# Side-chain replacements in a nanobody against an archaeal DUF91 protein

Target, a DUF91 domain-containing protein from Archaea: MVTEFDMYPKVKECLRKRFPASDGWEIKHRDRRSSYEPDFVVERRIGGRIERVIVEVKAECKVTRNHISQINEYAKKLAGSNVRIVKKILVVPAHANTSIVPPDIEKIYLKSFYCK

Starting nanobody (VHH): QVQLVESGGGLVQPGGSLRLSCAASGFTFSDYSMNWVRQPPGKGLEWVSDISSDGSTTTYADSVEGRFTIIRDNDKKMVYLQMTSLKTEDTAVYYCARGMPGDGSDIFIIEASYEGQGTQVTVSS

The two are predicted to dock like this:
Amino acid sequence: MVTEFDMYPKVKECLRKRFPASDGWEIKHRDRRSSYEPDFVVERRIGGRIERVIVEVKAECKVTRNHISQINEYAKKLAGSNVRIVKKILVVPAHANTSIVPPDIEKIYLKSFYCK
Amino acid sequence: QVQLVESGGGLVQPGGSLRLSCAASGFTFSDYSMNWVRQPPGKGLEWVSDISSDGSTTTYADSVEGRFTIIRDNDKKMVYLQMTSLKTEDTAVYYCARGMPGDGSDIFIIEASYEGQGTQVTVSS
């Protein structure tokens, strides 16, 4: 059984390729467990504004409505007058049931982690 | 923006062959590795195969190795999956999916606009 902790190194690798530092992106990974913070925040400054990406990692076999509410709540809390949430990303193991994930949330599947 | 349109599926008997096609648009196709993934009835997505951006490296899931061949055509922005020796457990909806730029990626991405229908492959006697 895979945990979210086991997935984090691969998620960091993926995020570095997707959001390269050469384009100004900075990847912030929370250091301690908190249900009030996303697993990763990726952001860059463009002029006086911040573009921010919310990234949540789930090791569970089925994505639930609570998972969707959680990432949406993070997006609300981490937006601001000078901060635009430009993307929401859910990272899951291969074979995870993501059928309820709405189209405004991008899904990234990790091939080396299984969920049954 | 990104569009991936699959075709070529159908009904085939065990032992048969099919060739799936994927037409890509809306991104610099030659910069990305490409994947085939499938969804068997009532199950989640299962990764099948990938091919590097220049086509030089291919990898396959154990369940299909030796039977399936992934091919790409960067000039036509197409990905193909040549399937042979089909088995009933190959029954699924097949989708192509973009990987990350470069090669050796352990991921595939289902974009927000993944409104494509995939292509149904049914292997049944």

The site on the target combines a helix face from Lys10 to Arg18, a strand from Glu106 to Leu110, and nearby loops that include Pro103 and Lys111. Numbering runs sequentially along each chain and follows no antibody scheme. All structures and binding outcomes here come from computation, not measurement.

## Step 1: I110P

Q: Binder Ile110 forms a backbone hydrogen bond with target Lys107 and rests against Lys107 and Tyr109. Is the I110P variant predicted to be the better binder?

A: No, predicted worse, so the starting design stays. The model cannot place this variant reliably, leaving its contacts unknown. Proline lacks a backbone NH and probably disrupts pairing with the target strand.

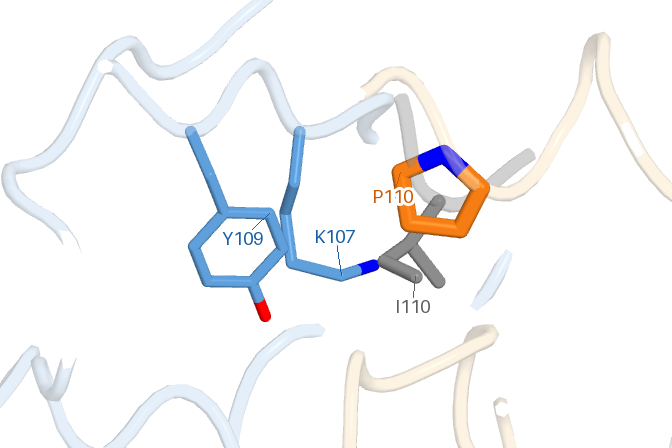
I110P near target Lys107 and Tyr109, with the old side chain gray, the new one orange and target residues blue. Each close-up shows one of several predicted models, with close polar atoms joined by dashes; the text goes by what most predictions agree on, which may be fewer bonds.

## Step 2: I107V

Q: Binder Ile107 touches target Cys14, Ile108 and Leu110. Would I107V be expected to raise or lower binding?

A: Raise it, most likely, and this becomes the running best. Valine keeps those contacts and adds target Tyr109. Binder Ala112 now meets target Glu106, and binder Ser113 pairs its backbone with target Pro103. A smaller side chain may let the loop settle better.

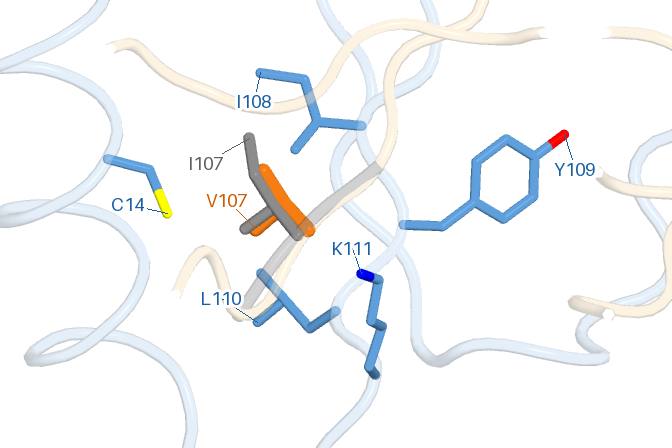
I107V among target Cys14, Ile108, Tyr109 and Leu110.

## Step 3: G104D

Q: Binder Gly104 has no lasting target contact. In the model, does G104D tighten or loosen the complex?

A: It tightens the modelled complex and is kept. The aspartate forms salt bridges with target Lys10 and Lys17. These apparently outweigh the like charge of nearby target Glu13 and the loss of binder Ser113's backbone bond.

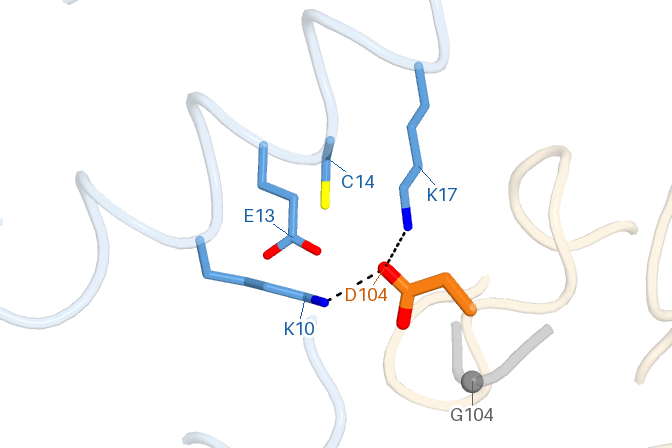
G104D beside target Lys10, Glu13 and Lys17.

## Step 4: M100Q and Y114F

Q: Binder Met100 lies against target Cys14, Lys17, Arg18 and Ile108, while binder Tyr114 has no consistent partner. Is the variant with M100Q and Y114F predicted to bind better?

A: No, predicted worse, and both are dropped. Glutamine retains only Cys14 and Lys17, and binder Ala112 leaves target Ile105. A polar amide may suit this partly nonpolar patch poorly, but the two replacements cannot be judged separately.

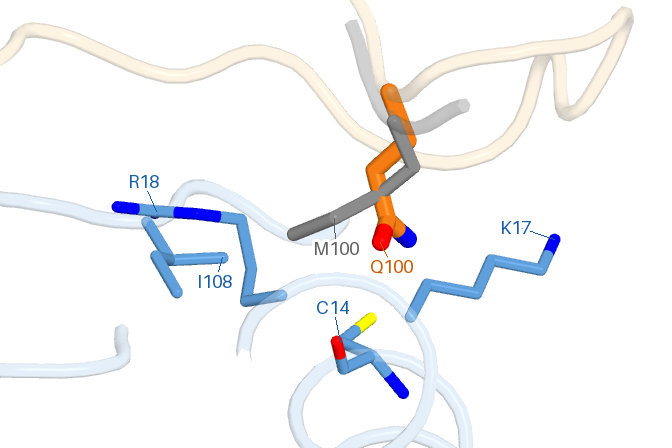
M100Q near target Cys14, Lys17, Arg18 and Ile108.

## Step 5: E111H

Q: Binder Glu111 makes a salt bridge with target Arg18 while lying near target Glu106. Would E111H be expected to raise or lower binding?

A: Lower it, most likely, and by a lot, so glutamate stays. Histidine touches and hydrogen-bonds to Glu106, but the salt bridge goes, and binder Ala112 shifts from target Asp104, Ile105 and Glu106 to Pro103. Both the lost charge and the shift may contribute.

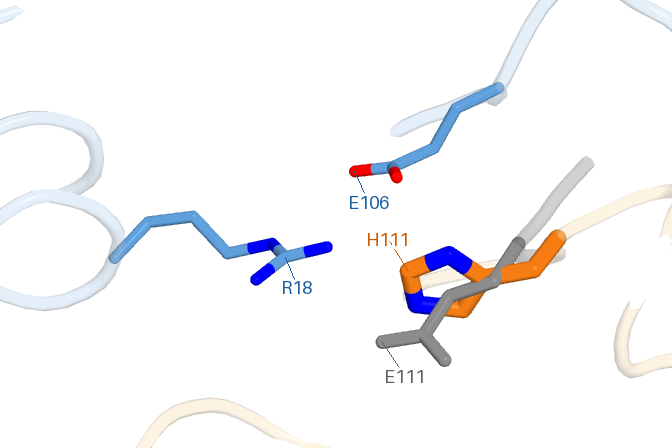
E111H with target Arg18 and Glu106.

## Step 6: N35Q

Q: Binder Asn35 hydrogen-bonds to target Lys111. Does N35Q tighten or loosen the modelled complex?

A: It loosens the modelled complex and is set aside. Glutamine only grazes Lys111, and binder Asp50 loses its salt bridge to that lysine. The extra methylene probably upsets a closely fitted polar arrangement.

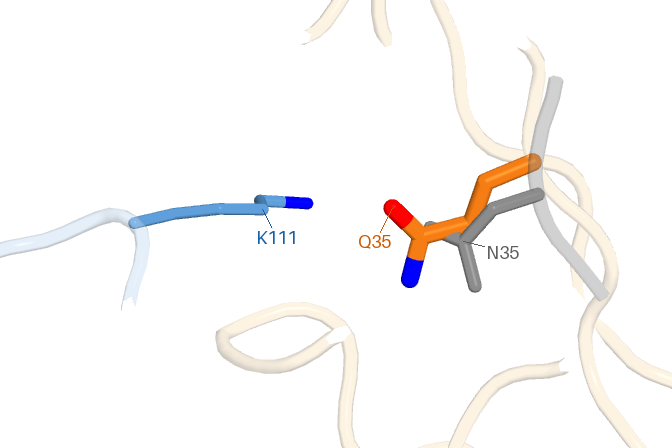
N35Q beside target Lys111.

## Step 7: M100V

Q: Binder Met100 spans target Cys14, Lys17, Arg18 and Ile108. Is the M100V variant predicted to be the better binder?

A: Yes, predicted better, making it the running best. Valine touches only Lys17, while binder Asp106 gains contact with target Ser112 and hydrogen bonds to the target backbone at Lys111 and Ser112. Valine's own contacts do not explain the gain; its compact, branched shape may steady the loop.

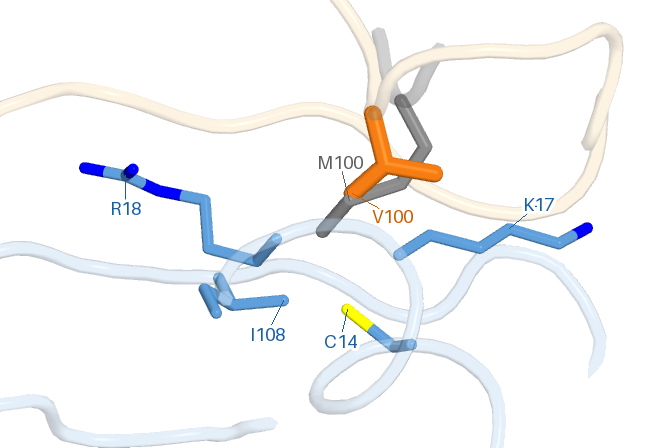
M100V near target Cys14, Lys17, Arg18 and Ile108.

## Step 8: F108V

Q: Binder Phe108 pairs its backbone with target Tyr109 and presses against Tyr109 and Lys111. Relative to the running best, would F108V be expected to raise or lower binding?

A: Lower it sharply, most likely, so phenylalanine remains. Valine preserves the backbone bond and Lys111 contact but loses the packing against Tyr109, and binder Asp106 gives up its recent contacts. The ring seems to cover a surface that valine cannot reach.

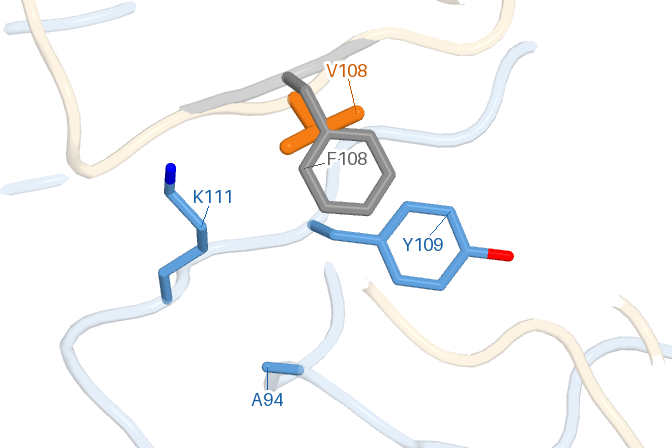
F108V with target Ala94, Tyr109 and Lys111.

## Step 9: A112S

Q: Binder Ala112 now touches only target Asp104. In the model, does A112S tighten or loosen the complex?

A: Neither; predicted binding is about the same, and alanine stays. Serine also reaches target Ile105 and Glu106. Another small residue seems to fit here, though its added contacts bring no evident benefit.

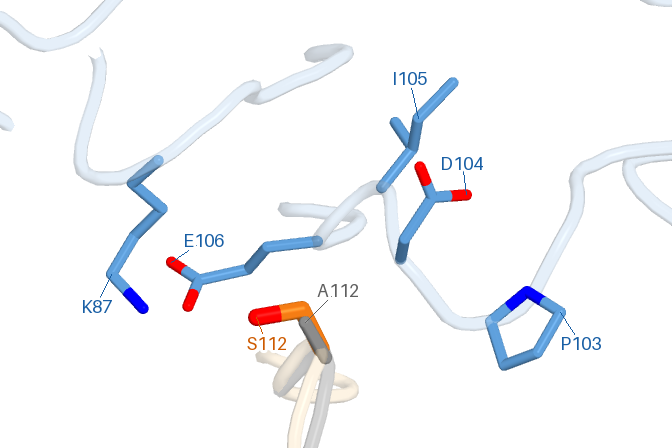
A112S near target Asp104, Ile105 and Glu106.

## Step 10: E111D and A112S

Q: In the running best, binder Glu111 only brushes target Arg18 and Glu106, and binder Ala112 touches target Asp104. Is the variant with E111D and A112S predicted to bind better?

A: No, predicted worse, and neither is kept. Aspartate forms a salt bridge with target Lys87 but sits against the like-charged Glu106. Serine moves to target Pro103 and hydrogen-bonds to its backbone. Since A112S alone is neutral, the shorter acid is the likelier cause, by itself or in combination.

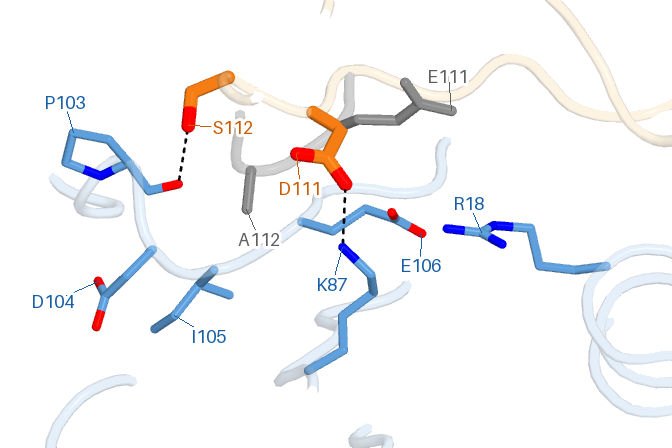
E111D and A112S near target Arg18, Lys87, Pro103 and Glu106.

## Step 11: A112Y

Q: Binder Ala112 sits against target Asp104. Would A112Y be expected to raise or lower binding?

A: Lower it greatly, most likely, so alanine is retained. Tyrosine touches target Pro103 instead, and binder Asp106 loses the contacts gained in step 7. The ring is probably too bulky for the loop to keep its seat.

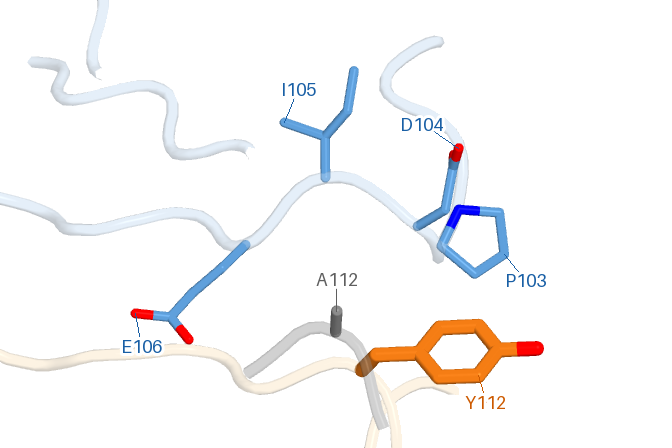
A112Y beside target Pro103, Asp104, Ile105 and Glu106.

## Step 12: V107Y

Q: Binder Val107 currently contacts target Cys14. Does V107Y tighten or loosen the computed complex?

A: It loosens the computed complex, and valine stays. Tyrosine touches target Leu110 as well, but binder Asp104 loses its salt bridge to target Lys10, and the side chain of binder Asp106 loses its bonds to the target backbone. Extra bulk between helix and strand may displace these neighbours, consistent with valine also outranking isoleucine.

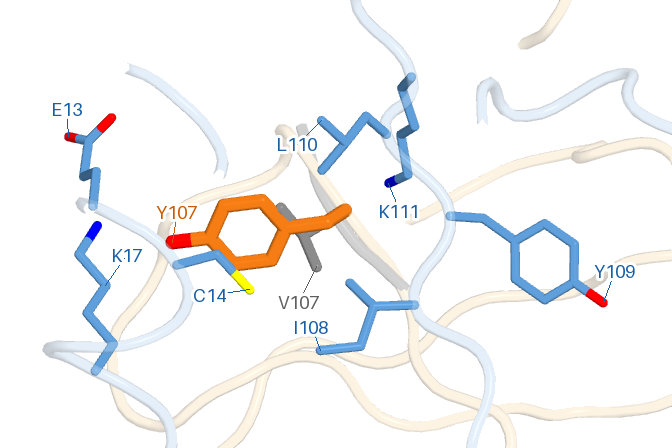
V107Y among target Cys14, Lys17, Ile108 and Leu110.

## Step 13: S105R and S113G

Q: Binder Ser105 hydrogen-bonds through its backbone to target Lys111, while binder Ser113 has no stable contact. Is the variant with S105R and S113G predicted to be the better binder?

A: Yes, predicted better, and both join the running best. Arginine keeps the same bond, and glycine forms a backbone-to-backbone hydrogen bond with target Pro103. Glycine's flexibility may ease that pairing, but neither replacement is tested alone, so the credit belongs to the pair.

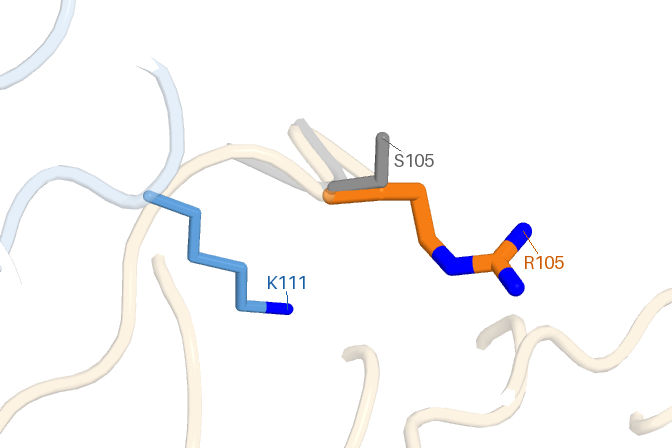
S105R beside target Lys111.

## Step 14: A112I

Q: Binder Ala112 now rests against target Asp104 and Glu106. Would A112I be expected to raise or lower binding?

A: Lower it, most likely, so it is not carried forward. Isoleucine adds target Ile105, but binder Gly113 and Glu115 both lose hold of target Pro103. As with tyrosine, a larger side chain appears to push this segment out of place.

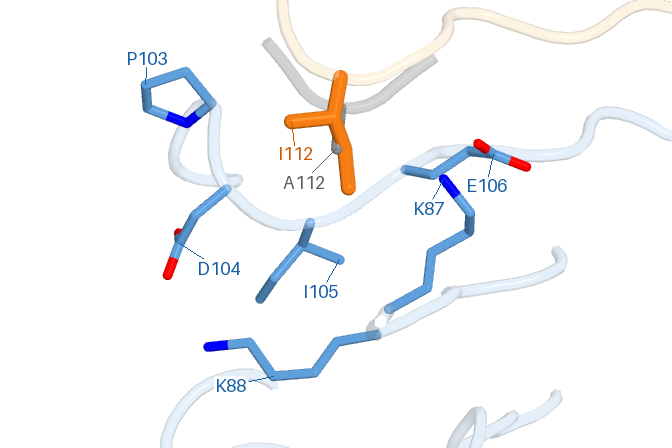
A112I near target Pro103, Asp104, Ile105 and Glu106.

## Step 15: D106S

Q: Binder Asp106 touches target Lys10 and Ser112 and pairs its backbone with target Lys111. Its side chain hydrogen-bonds to Ser112 and to the backbone of Lys111 and Ser112. In the model, does D106S tighten or loosen the complex?

A: Neither; predicted binding is comparable, and aspartate stays. Serine keeps only the Lys10 contact and backbone pairing, while binder Asp104 gains packing against target Lys17. The lost bonds seem dispensable, so their coming and going may not explain earlier outcomes.

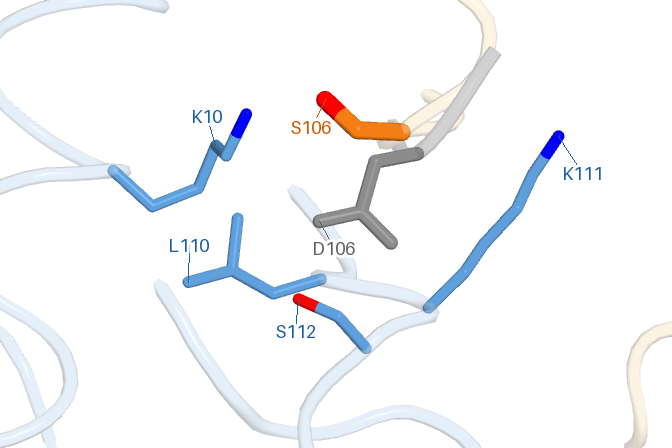
D106S with target Lys10, Lys111 and Ser112.

## The overall best design

The overall best carries M100V, G104D, S105R, I107V and S113G, and is predicted to bind far better than the start, with a confidently modelled interface.

Its sequence: QVQLVESGGGLVQPGGSLRLSCAASGFTFSDYSMNWVRQPPGKGLEWVSDISSDGSTTTYADSVEGRFTIIRDNDKKMVYLQMTSLKTEDTAVYYCARGVPGDDRDVFIIEAGYEGQGTQVTVSS

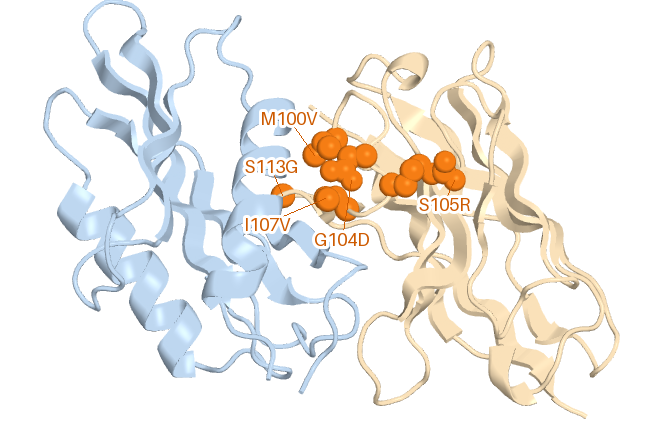
The whole final complex, with the target pale blue, the binder pale orange and side chains that differ from the start as orange spheres.

## What this target wants from a binder

The predictions favor a loop that pairs with the target strand through binder Phe108 and Ile110, with an aromatic ring at 108 against target Tyr109. Binder Asn35, Trp47 and Asp50 hold target Lys111 through a hydrogen bond, packing and a salt bridge.

Along the target helix, they favor aspartate at binder position 104, between target Lys10 and Lys17, and compact valines at binder positions 100 and 107. Further along the binder, they favor glutamate at 111, a small alanine or serine at 112, and Arg105 with Gly113 as a pair. Position 106 accepts aspartate or serine.

The predictions argue against proline at binder position 110, a longer amide at 35, trading the ring at 108 for valine, histidine or probably aspartate at 111, and bulk at 107 or 112. Added contacts at one position appear to help little when they cost neighbouring residues their own.